# A nanobody against the ATP-cone domain of NrdR

The surface this nanobody covers is a largely hydrophobic patch between helices, bordered by a polar rim on one side and the domain's C-terminal tail on the other. It belongs to the ATP-cone domain of the transcriptional repressor NrdR from Lactobacillus delbrueckii subsp. bulgaricus.

Target sequence: LLVIKNDGTREAFSREKILNGVAAACQKRPVTSEQLNKLVDNVENRIRAKGVSEIYSKEIGELVMDQLADIDDVAYIRFASIYRQFTDMSS

Starting nanobody: QVQLQESGGGLVQAGGSLRLSCAASGNITSSNPMGWYRQAPGKEREFVAGIRGGSIKYADSVKGRFTISRDNAKNTVYLQMNSLKPEDTAVYYCAAVDLDDFLTYWGQGTQVTVSS

Structure prediction before any mutation:
Amino acid sequence: LLVIKNDGTREAFSREKILNGVAAACQKRPVTSEQLNKLVDNVENRIRAKGVSEIYSKEIGELVMDQLADIDDVAYIRFASIYRQFTDMSS
Amino acid sequence: QVQLQESGGGLVQAGGSLRLSCAASGNITSSNPMGWYRQAPGKEREFVAGIRGGSIKYADSVKGRFTISRDNAKNTVYLQMNSLKPEDTAVYYCAAVDLDDFLTYWGQGTQVTVSS
Repeated sequence: LLVIKNDGTREAFSREKILNGVAAACQKRPVTSEQLNKLVDNVENRIRAKGVSEIYSKEIGELVMDQLADIDDVAYIRFASIYRQFTDMSS
Repeated sequence: QVQLQESGGGLVQAGGSLRLSCAASGNITSSNPMGWYRQAPGKEREFVAGIRGGSIKYADSVKGRFTISRDNAKNTVYLQMNSLKPEDTAVYYCAAVDLDDFLTYWGQGTQVTVSS
């Protein structure tokens, strides 16, 4: 599984990148490491269910936001207020 | 290691102007989106302005008064703030975003105080 980055290059999928990003969004929130690992598991499962060999980085970000919205409203707002502001802009 | 250094904050009277600067170092390049957020006491940090490549975005509350620009050679982003109002009083934070790693890098912030 390859991730198509915003500059058009490819890299191997890394659950650690997702985990690090959501952990930062959940700093000082009542969200356990178990919840964060389950979030990443759910994102991976939804990607695998698509049956694709490549996925855009922005699609992963949308899946992450969907999962965060179910876990903690403040973490979701923190993540979305940054990520949405810039993913919608053309480069 | 990524570092963002803001400057240009201060005390100014309503109607006045300030220019904020944010110098980026480390793995932040001209291809990373950058922007300004602000946080007033007791409020959540809110978006002010952003720049990504040739695209620019403003919060509605600052449109027409604030201008964001970027100097790619200096890896520096600017916020020209005109027609300042007391409600613009906040700590202003520079942000740089890695959209692929889902990380945001923040500066330490610079205080802007607008007196009536």

Numbering is sequential along each chain, not an antibody scheme. Every structure and outcome here is a prediction, with no measured affinity behind it.

The binder's CDR3 lies across target Ile18, Ile60, Phe79, Ile82, Tyr83 and Phe86, and reaches the rim at Lys5, Asn6, Lys17 and Ser57. CDR2 meets the tail, Met89 to Ser91, while CDR1 and the framework rest against the helix carrying Ile82 and Phe86. Each mutant is built on and compared with the working design, the best so far.

## Gly53→Thr

Gly53, in the binder's CDR2, only grazes target Ser91. With threonine here, the mutant ranks far worse than the starting design. Thr53 finds no lasting contact, binder Arg52 loses its hydrogen bonds to target Asn6 and the Met89 backbone, and binder Ser55 loses one to Ser90. A branched side chain probably disturbs the turn that positions these neighbours.

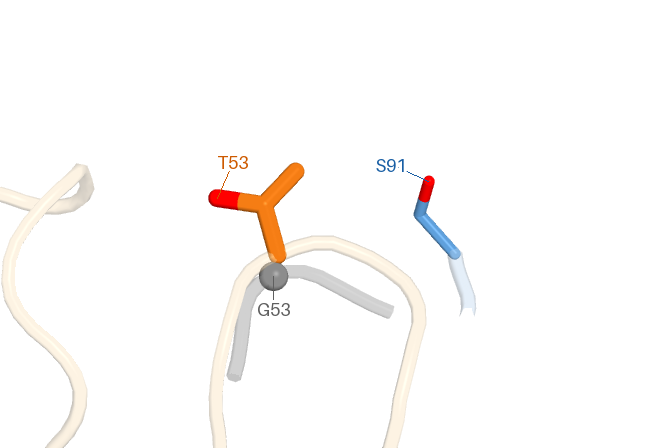
Gly53→Thr beside target Ser91, with the old residue in gray, the new in orange and the target's residues in blue. Throughout, dashed lines are the polar contacts of just the one model drawn; the description keeps to bonds found in a majority of the models.

## Pro33→Phe

In CDR1, Pro33 rests against target Phe86. Phenylalanine makes a far poorer predicted binder, with no reliable placement on the target. The likely trouble is that a space suited to proline's compact ring cannot take a large aromatic one.

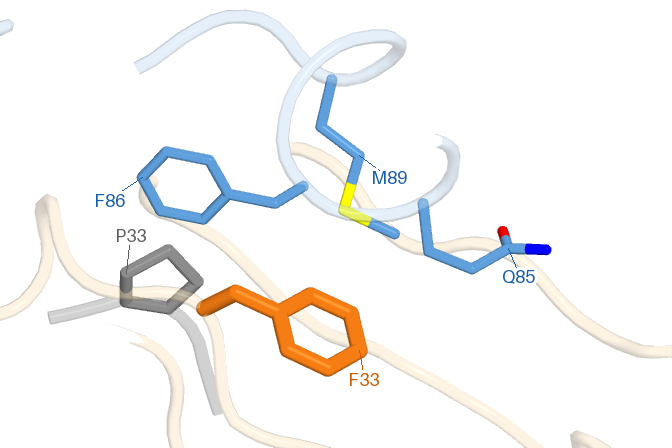
Pro33→Phe with target Gln85, Phe86 and Met89.

## Leu103→Thr

Leu103 of CDR3 brushes target Asn20, Gly21 and Ala24. The threonine mutant ranks better and becomes the working design. Thr103 makes no steady contact in this model, so contacts do not explain the gain; perhaps a small polar residue suits a partly exposed position.

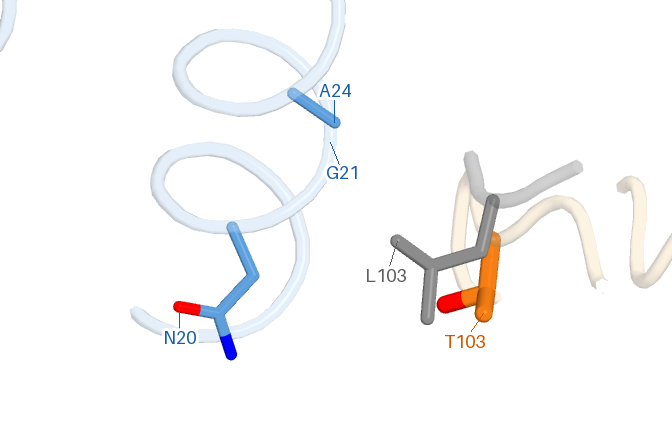
Leu103→Thr near target Asn20, Gly21 and Ala24.

## Ser55→His and Asp100→Tyr

Ser55 in CDR2 lies against target Met89 and hydrogen-bonds to Ser90. Asp100 in CDR3 sits against target Lys5 and Asn6, hydrogen-bonding to Asn6 and Ser57. Together the replacements rank far worse. The nanobody adopts a different pose, with His55 on target Tyr76 and Tyr100 among Val3, Lys5, Glu11, Lys17, Ile18, Ser57 and Ile60, bonded to the Ser14 backbone. Losing the aspartate's network could explain the shift, though neither replacement is isolated.

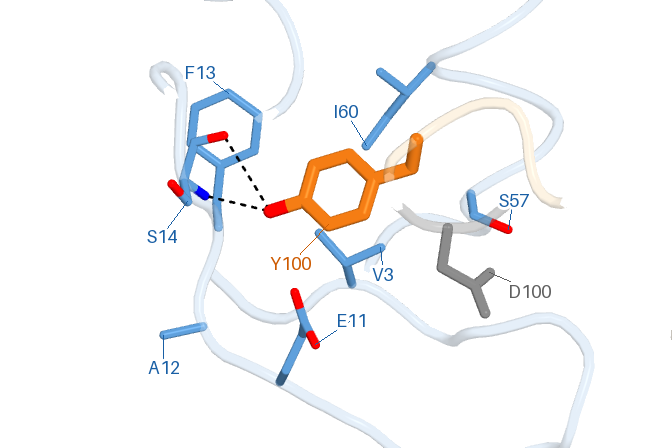
Asp100→Tyr among target Val3, Glu11, Ser14, Ser57 and Ile60.

## Asp100→Ser and Phe102→Ser

While binder Asp100 holds the polar rim, Phe102 fills a pocket lined by target Ile18, Ile60, Gly61, Phe79 and Tyr83. Serine at both positions gives a far poorer predicted binder, and no convincing complex emerges. Such short side chains probably neither reach the rim nor fill the pocket, but their separate costs cannot be read from this mutant.

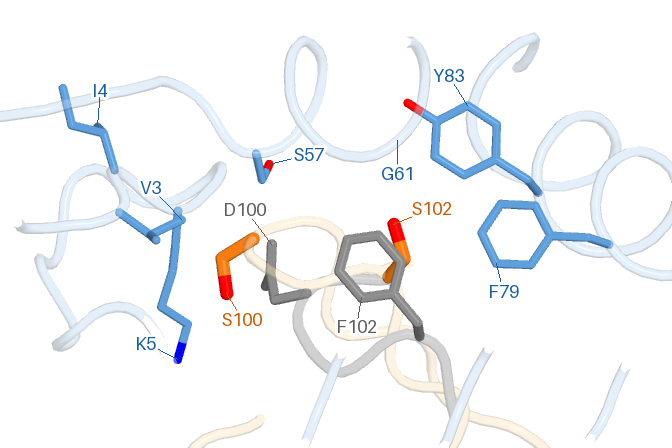
Asp100→Ser and Phe102→Ser with target Lys5, Ser57, Gly61, Phe79 and Tyr83.

## Gly35→Lys

Gly35, at the end of CDR1, makes glancing contact with target Phe86. The lysine mutant ranks far worse and cannot be placed with confidence. The target helix probably passes too close to leave room for a long, charged side chain.

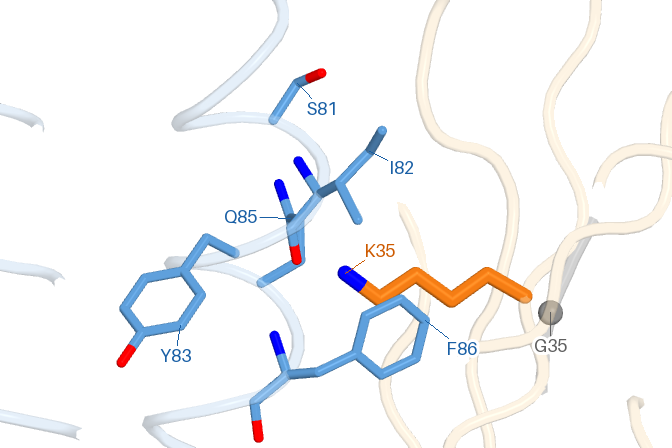
Gly35→Lys overlaid on the working design's pose, with target Ile82, Gln85 and Phe86.

## Met34→Val and Asp101→Tyr

Met34 in CDR1 scarcely reaches target Phe86. Asp101 in CDR3 forms a salt bridge with target Lys17 but also sits near the like-charged Glu11. This pair ranks far worse. Val34 stays marginal, while Tyr101 lies against both Lys17 and Glu11 and hydrogen-bonds to the latter. Binder Asp100 gains contact with Ser57, but binder Tyr37 loses the Ser81 backbone and Phe86, and Leu99 loses Asn6. The missing salt bridge or altered support beneath CDR1 could be responsible.

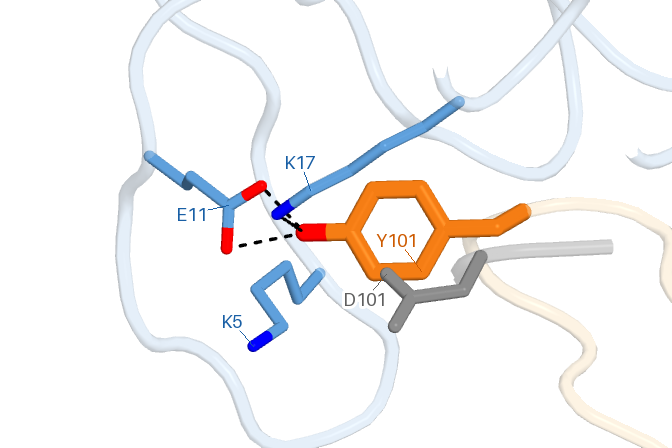
Asp101→Tyr with target Lys5, Glu11 and Lys17.

## Ser55→Tyr

Binder Ser55 touches target Met89 and hydrogen-bonds to both backbone and side chain of Ser90. Tyrosine yields a poorer predicted binder. It keeps the Met89 contact but not the bonds to Ser90, and binder Arg52 loses its Met89 backbone bond and its contact with Ser91. Binder Phe102 picks up Lys17, which apparently does not offset a looser hold on the tail.

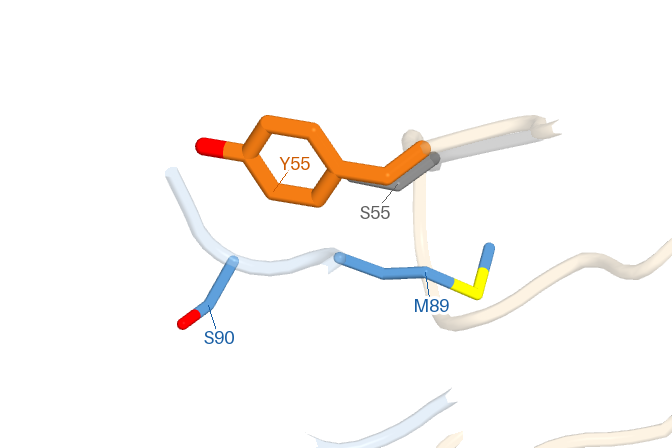
Ser55→Tyr beside target Met89 and Ser90.

## Gly50→Asp

At the base of CDR2, Gly50 lies just within reach of target Phe86 and Met89. With aspartate the design ranks far worse, and its pose is uncertain. A carboxylate here would probably be crowded and stripped of water against two nonpolar side chains.

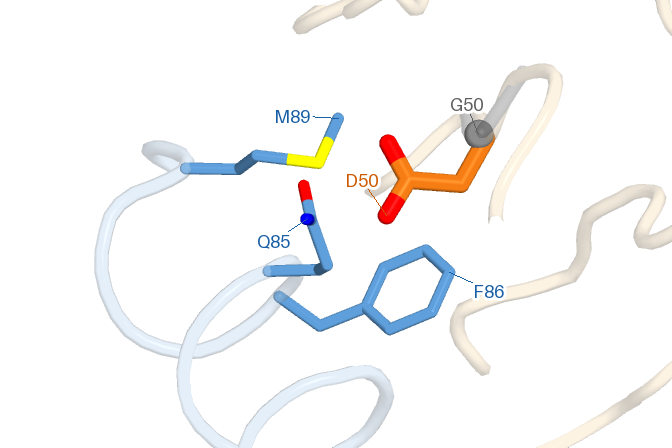
Gly50→Asp overlaid on the working design's pose, with target Gln85, Phe86 and Met89.

## Leu99→Val

Leu99 in CDR3 nestles among target Asn6, Tyr83, Phe86 and Thr87. The valine mutant is a far poorer predicted binder, lacking any dependable pose. Hydrophobicity alone seems insufficient: valine is shorter and branches nearer the backbone, so it may fall short of the aromatic rings.

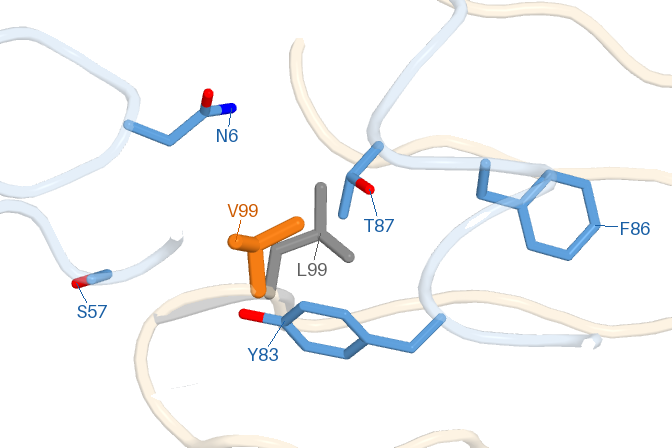
Leu99→Val with target Asn6, Tyr83, Phe86 and Thr87.

## Val97→Ser and Phe102→Tyr

Binder Val97 covers target Ile82 and Phe86, and Phe102 occupies the pocket by Ile60 and Tyr83. The double mutant ranks far worse. Ser97 only skims Ile82 and Tyr83, while Tyr102 keeps Ile18, Ile60 and Phe79 but trades Gly61 and Tyr83 for Lys17 and Ser57. Framework contacts shift too, with binder Tyr37 leaving Phe86. Either new hydroxyl may be unwelcome in these nonpolar surroundings.

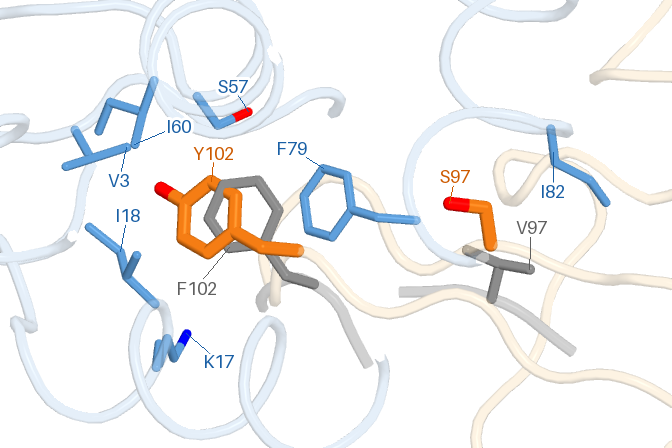
Val97→Ser and Phe102→Tyr with target Lys17, Ile18, Ser57, Ile60, Phe79 and Ile82.

## Lys57→Asp

The binder's Lys57, in CDR2, hydrogen-bonds to target Gln85 and lies along it and Met89. Reversing the charge gives a mutant that ranks far worse and has no well-defined pose. The acid itself may be the problem, since target Asp88 adjoins this site.

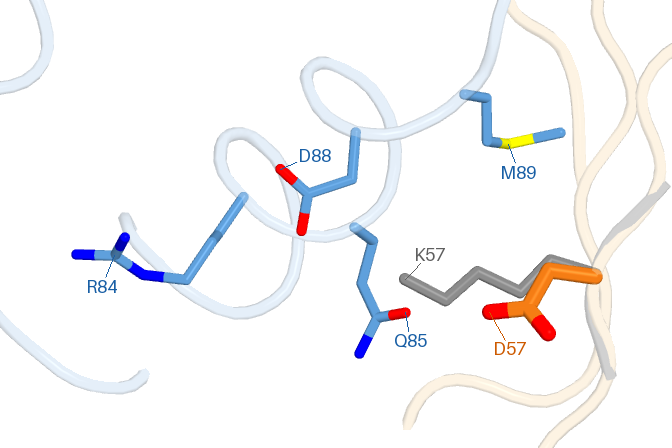
Lys57→Asp overlaid on the working design's pose, with target Arg84, Gln85, Asp88 and Met89.

## Ile51→Val and Lys57→Gly

Binder Ile51 has only faint contact with target Phe86 and Met89, whereas Lys57 engages Gln85 and Met89. Shortening both produces a better predicted binder, which becomes the working design, with Thr103 retained. Val51 remains peripheral and Gly57 merely grazes Met89. Binder Tyr37 gains packing against Ser81, while Leu99 loses Thr87. The helix may settle a little differently against the framework, but this mutant alone cannot assign the credit.

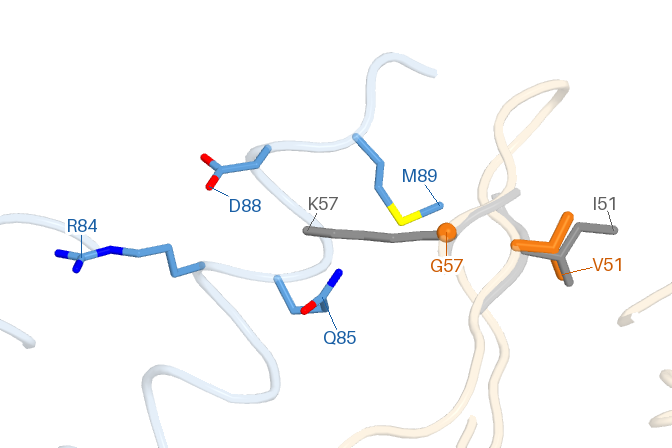
Ile51→Val and Lys57→Gly with target Arg84, Gln85, Asp88 and Met89.

## Asp100→Ser

Binder Asp100, now replaced alone, touches target Lys5 and hydrogen-bonds to Ser57 and to both backbone and side chain of Asn6. Serine ranks far worse, leaving no trustworthy pose even with Phe102 intact. The rim seems to need the reach and multiple acceptors of a carboxylate, and perhaps its charge beside Lys5.

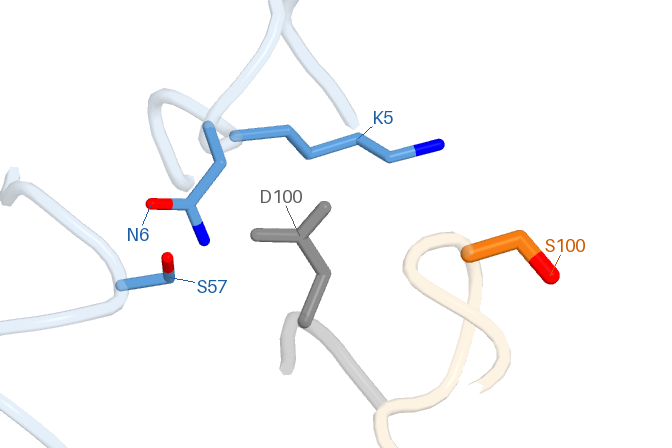
Asp100→Ser overlaid on the working design's pose, with target Lys5, Asn6 and Ser57.

## Gly35→Arg and Gly57→Asn

These two binder glycines lightly touch target Phe86 and Met89, respectively. Giving them side chains makes a far poorer predicted binder with no settled placement. Crowding by Arg35 would echo the lysine result there, although a contribution from Asn57 cannot be excluded.

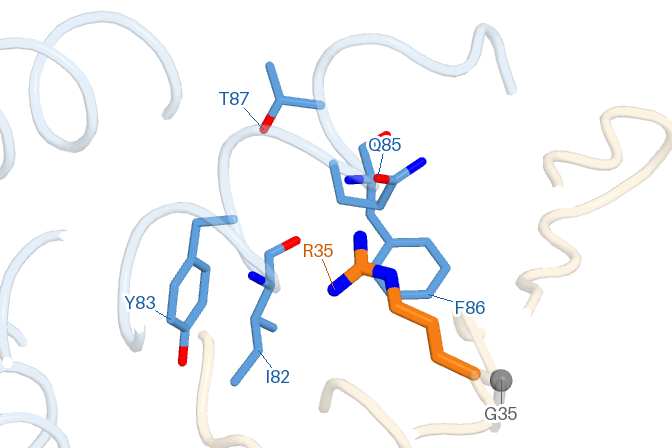
Gly35→Arg overlaid on the working design's pose, with target Ile82, Tyr83, Gln85 and Phe86.

## Val51→Ile

Binder Val51 sits at the fringe of target Phe86 and Met89, and this replacement restores the original residue. The mutant ranks about the same, so valine stays. Ile51 makes the same faint contacts, which suggests that the earlier paired gain comes from Lys57→Gly.

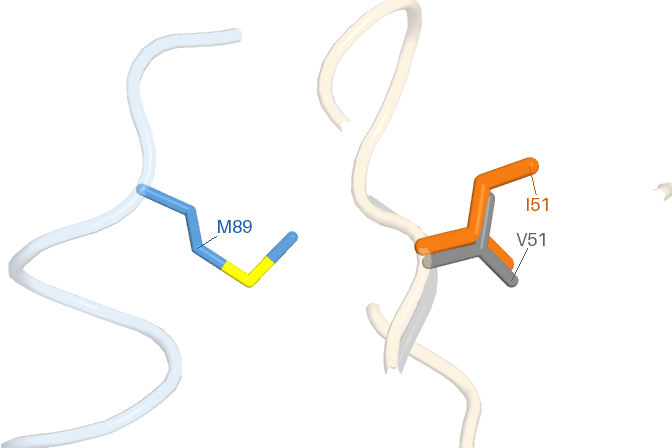
Val51→Ile near target Met89.

## Phe102→Trp and Thr104→Asn

Binder Phe102 fills its pocket and hydrogen-bonds through its backbone to target Tyr83. Thr104, also in CDR3, rests on Ile82 and bonds to the same tyrosine. The combination ranks far worse. Trp102 keeps most pocket contacts and extends to Val3, Lys17 and Ser57, bonding to the Ser57 backbone. Asn104 still touches Ile82, but both bonds to Tyr83 disappear, as do binder Tyr37's contact with Phe86 and binder Glu44's salt bridge with Arg78. The larger ring may displace the loop, or asparagine may substitute poorly for threonine.

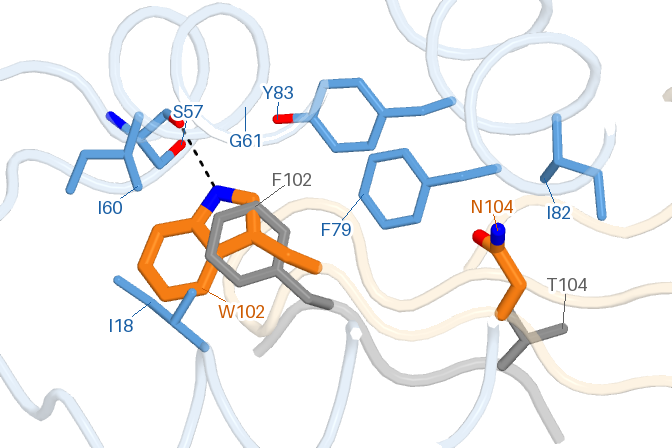
Phe102→Trp and Thr104→Asn with target Ile18, Ser57, Ile60, Phe79, Ile82 and Tyr83.

## The resulting design and the target's preferences

The best design carries Ile51→Val, Lys57→Gly and Leu103→Thr. It ranks far better than the start, and its interface is confidently predicted.

Final nanobody: QVQLQESGGGLVQAGGSLRLSCAASGNITSSNPMGWYRQAPGKEREFVAGVRGGSIGYADSVKGRFTISRDNAKNTVYLQMNSLKPEDTAVYYCAAVDLDDFTTYWGQGTQVTVSS

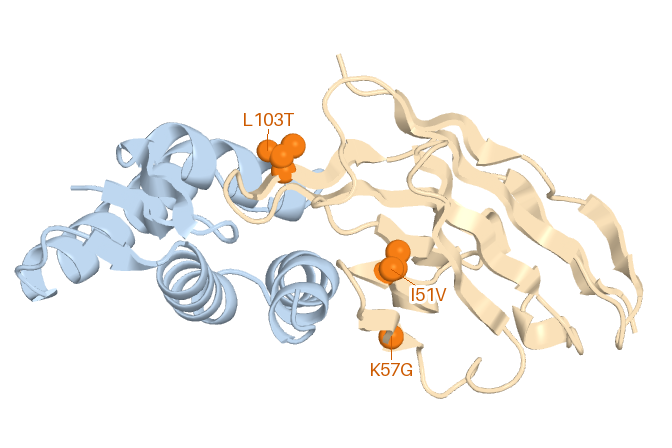
The whole final complex, with the target pale blue, the binder pale orange and the side chains that differ from the start as orange spheres.

The predictions favor a closely fitted hydrophobic centre: binder Phe102 in the pocket formed by target Ile18, Ile60, Gly61, Phe79 and Tyr83, with Leu99, Val97 and compact Pro33 covering Ile82, Tyr83 and Phe86 between them. Framework Tyr37, Phe47 and Trp106 line the same helix and Glu44 pairs with target Arg78, though none of these is varied here.

Around that centre, they favor well-placed polar groups. Binder Asp100, against target Asn6 and Ser57, has the clearest support. Asp101 at Lys17 and Thr104 at Tyr83 are tested only in double mutants. On the tail, the models keep binder Arg52 and a small Ser55 hydrogen-bonded, with Gly53 in the turn between them.

They also favor small residues at lightly contacting binder positions: glycine at 35, 50 and 57, and threonine over leucine at 103, while 51 accepts valine or isoleucine. The changes to avoid, on these predictions, are bulk or charge at 35 and 50, an acid at 57, large rings at 33 or 55, threonine at 53, and shortening Leu99 or Asp100.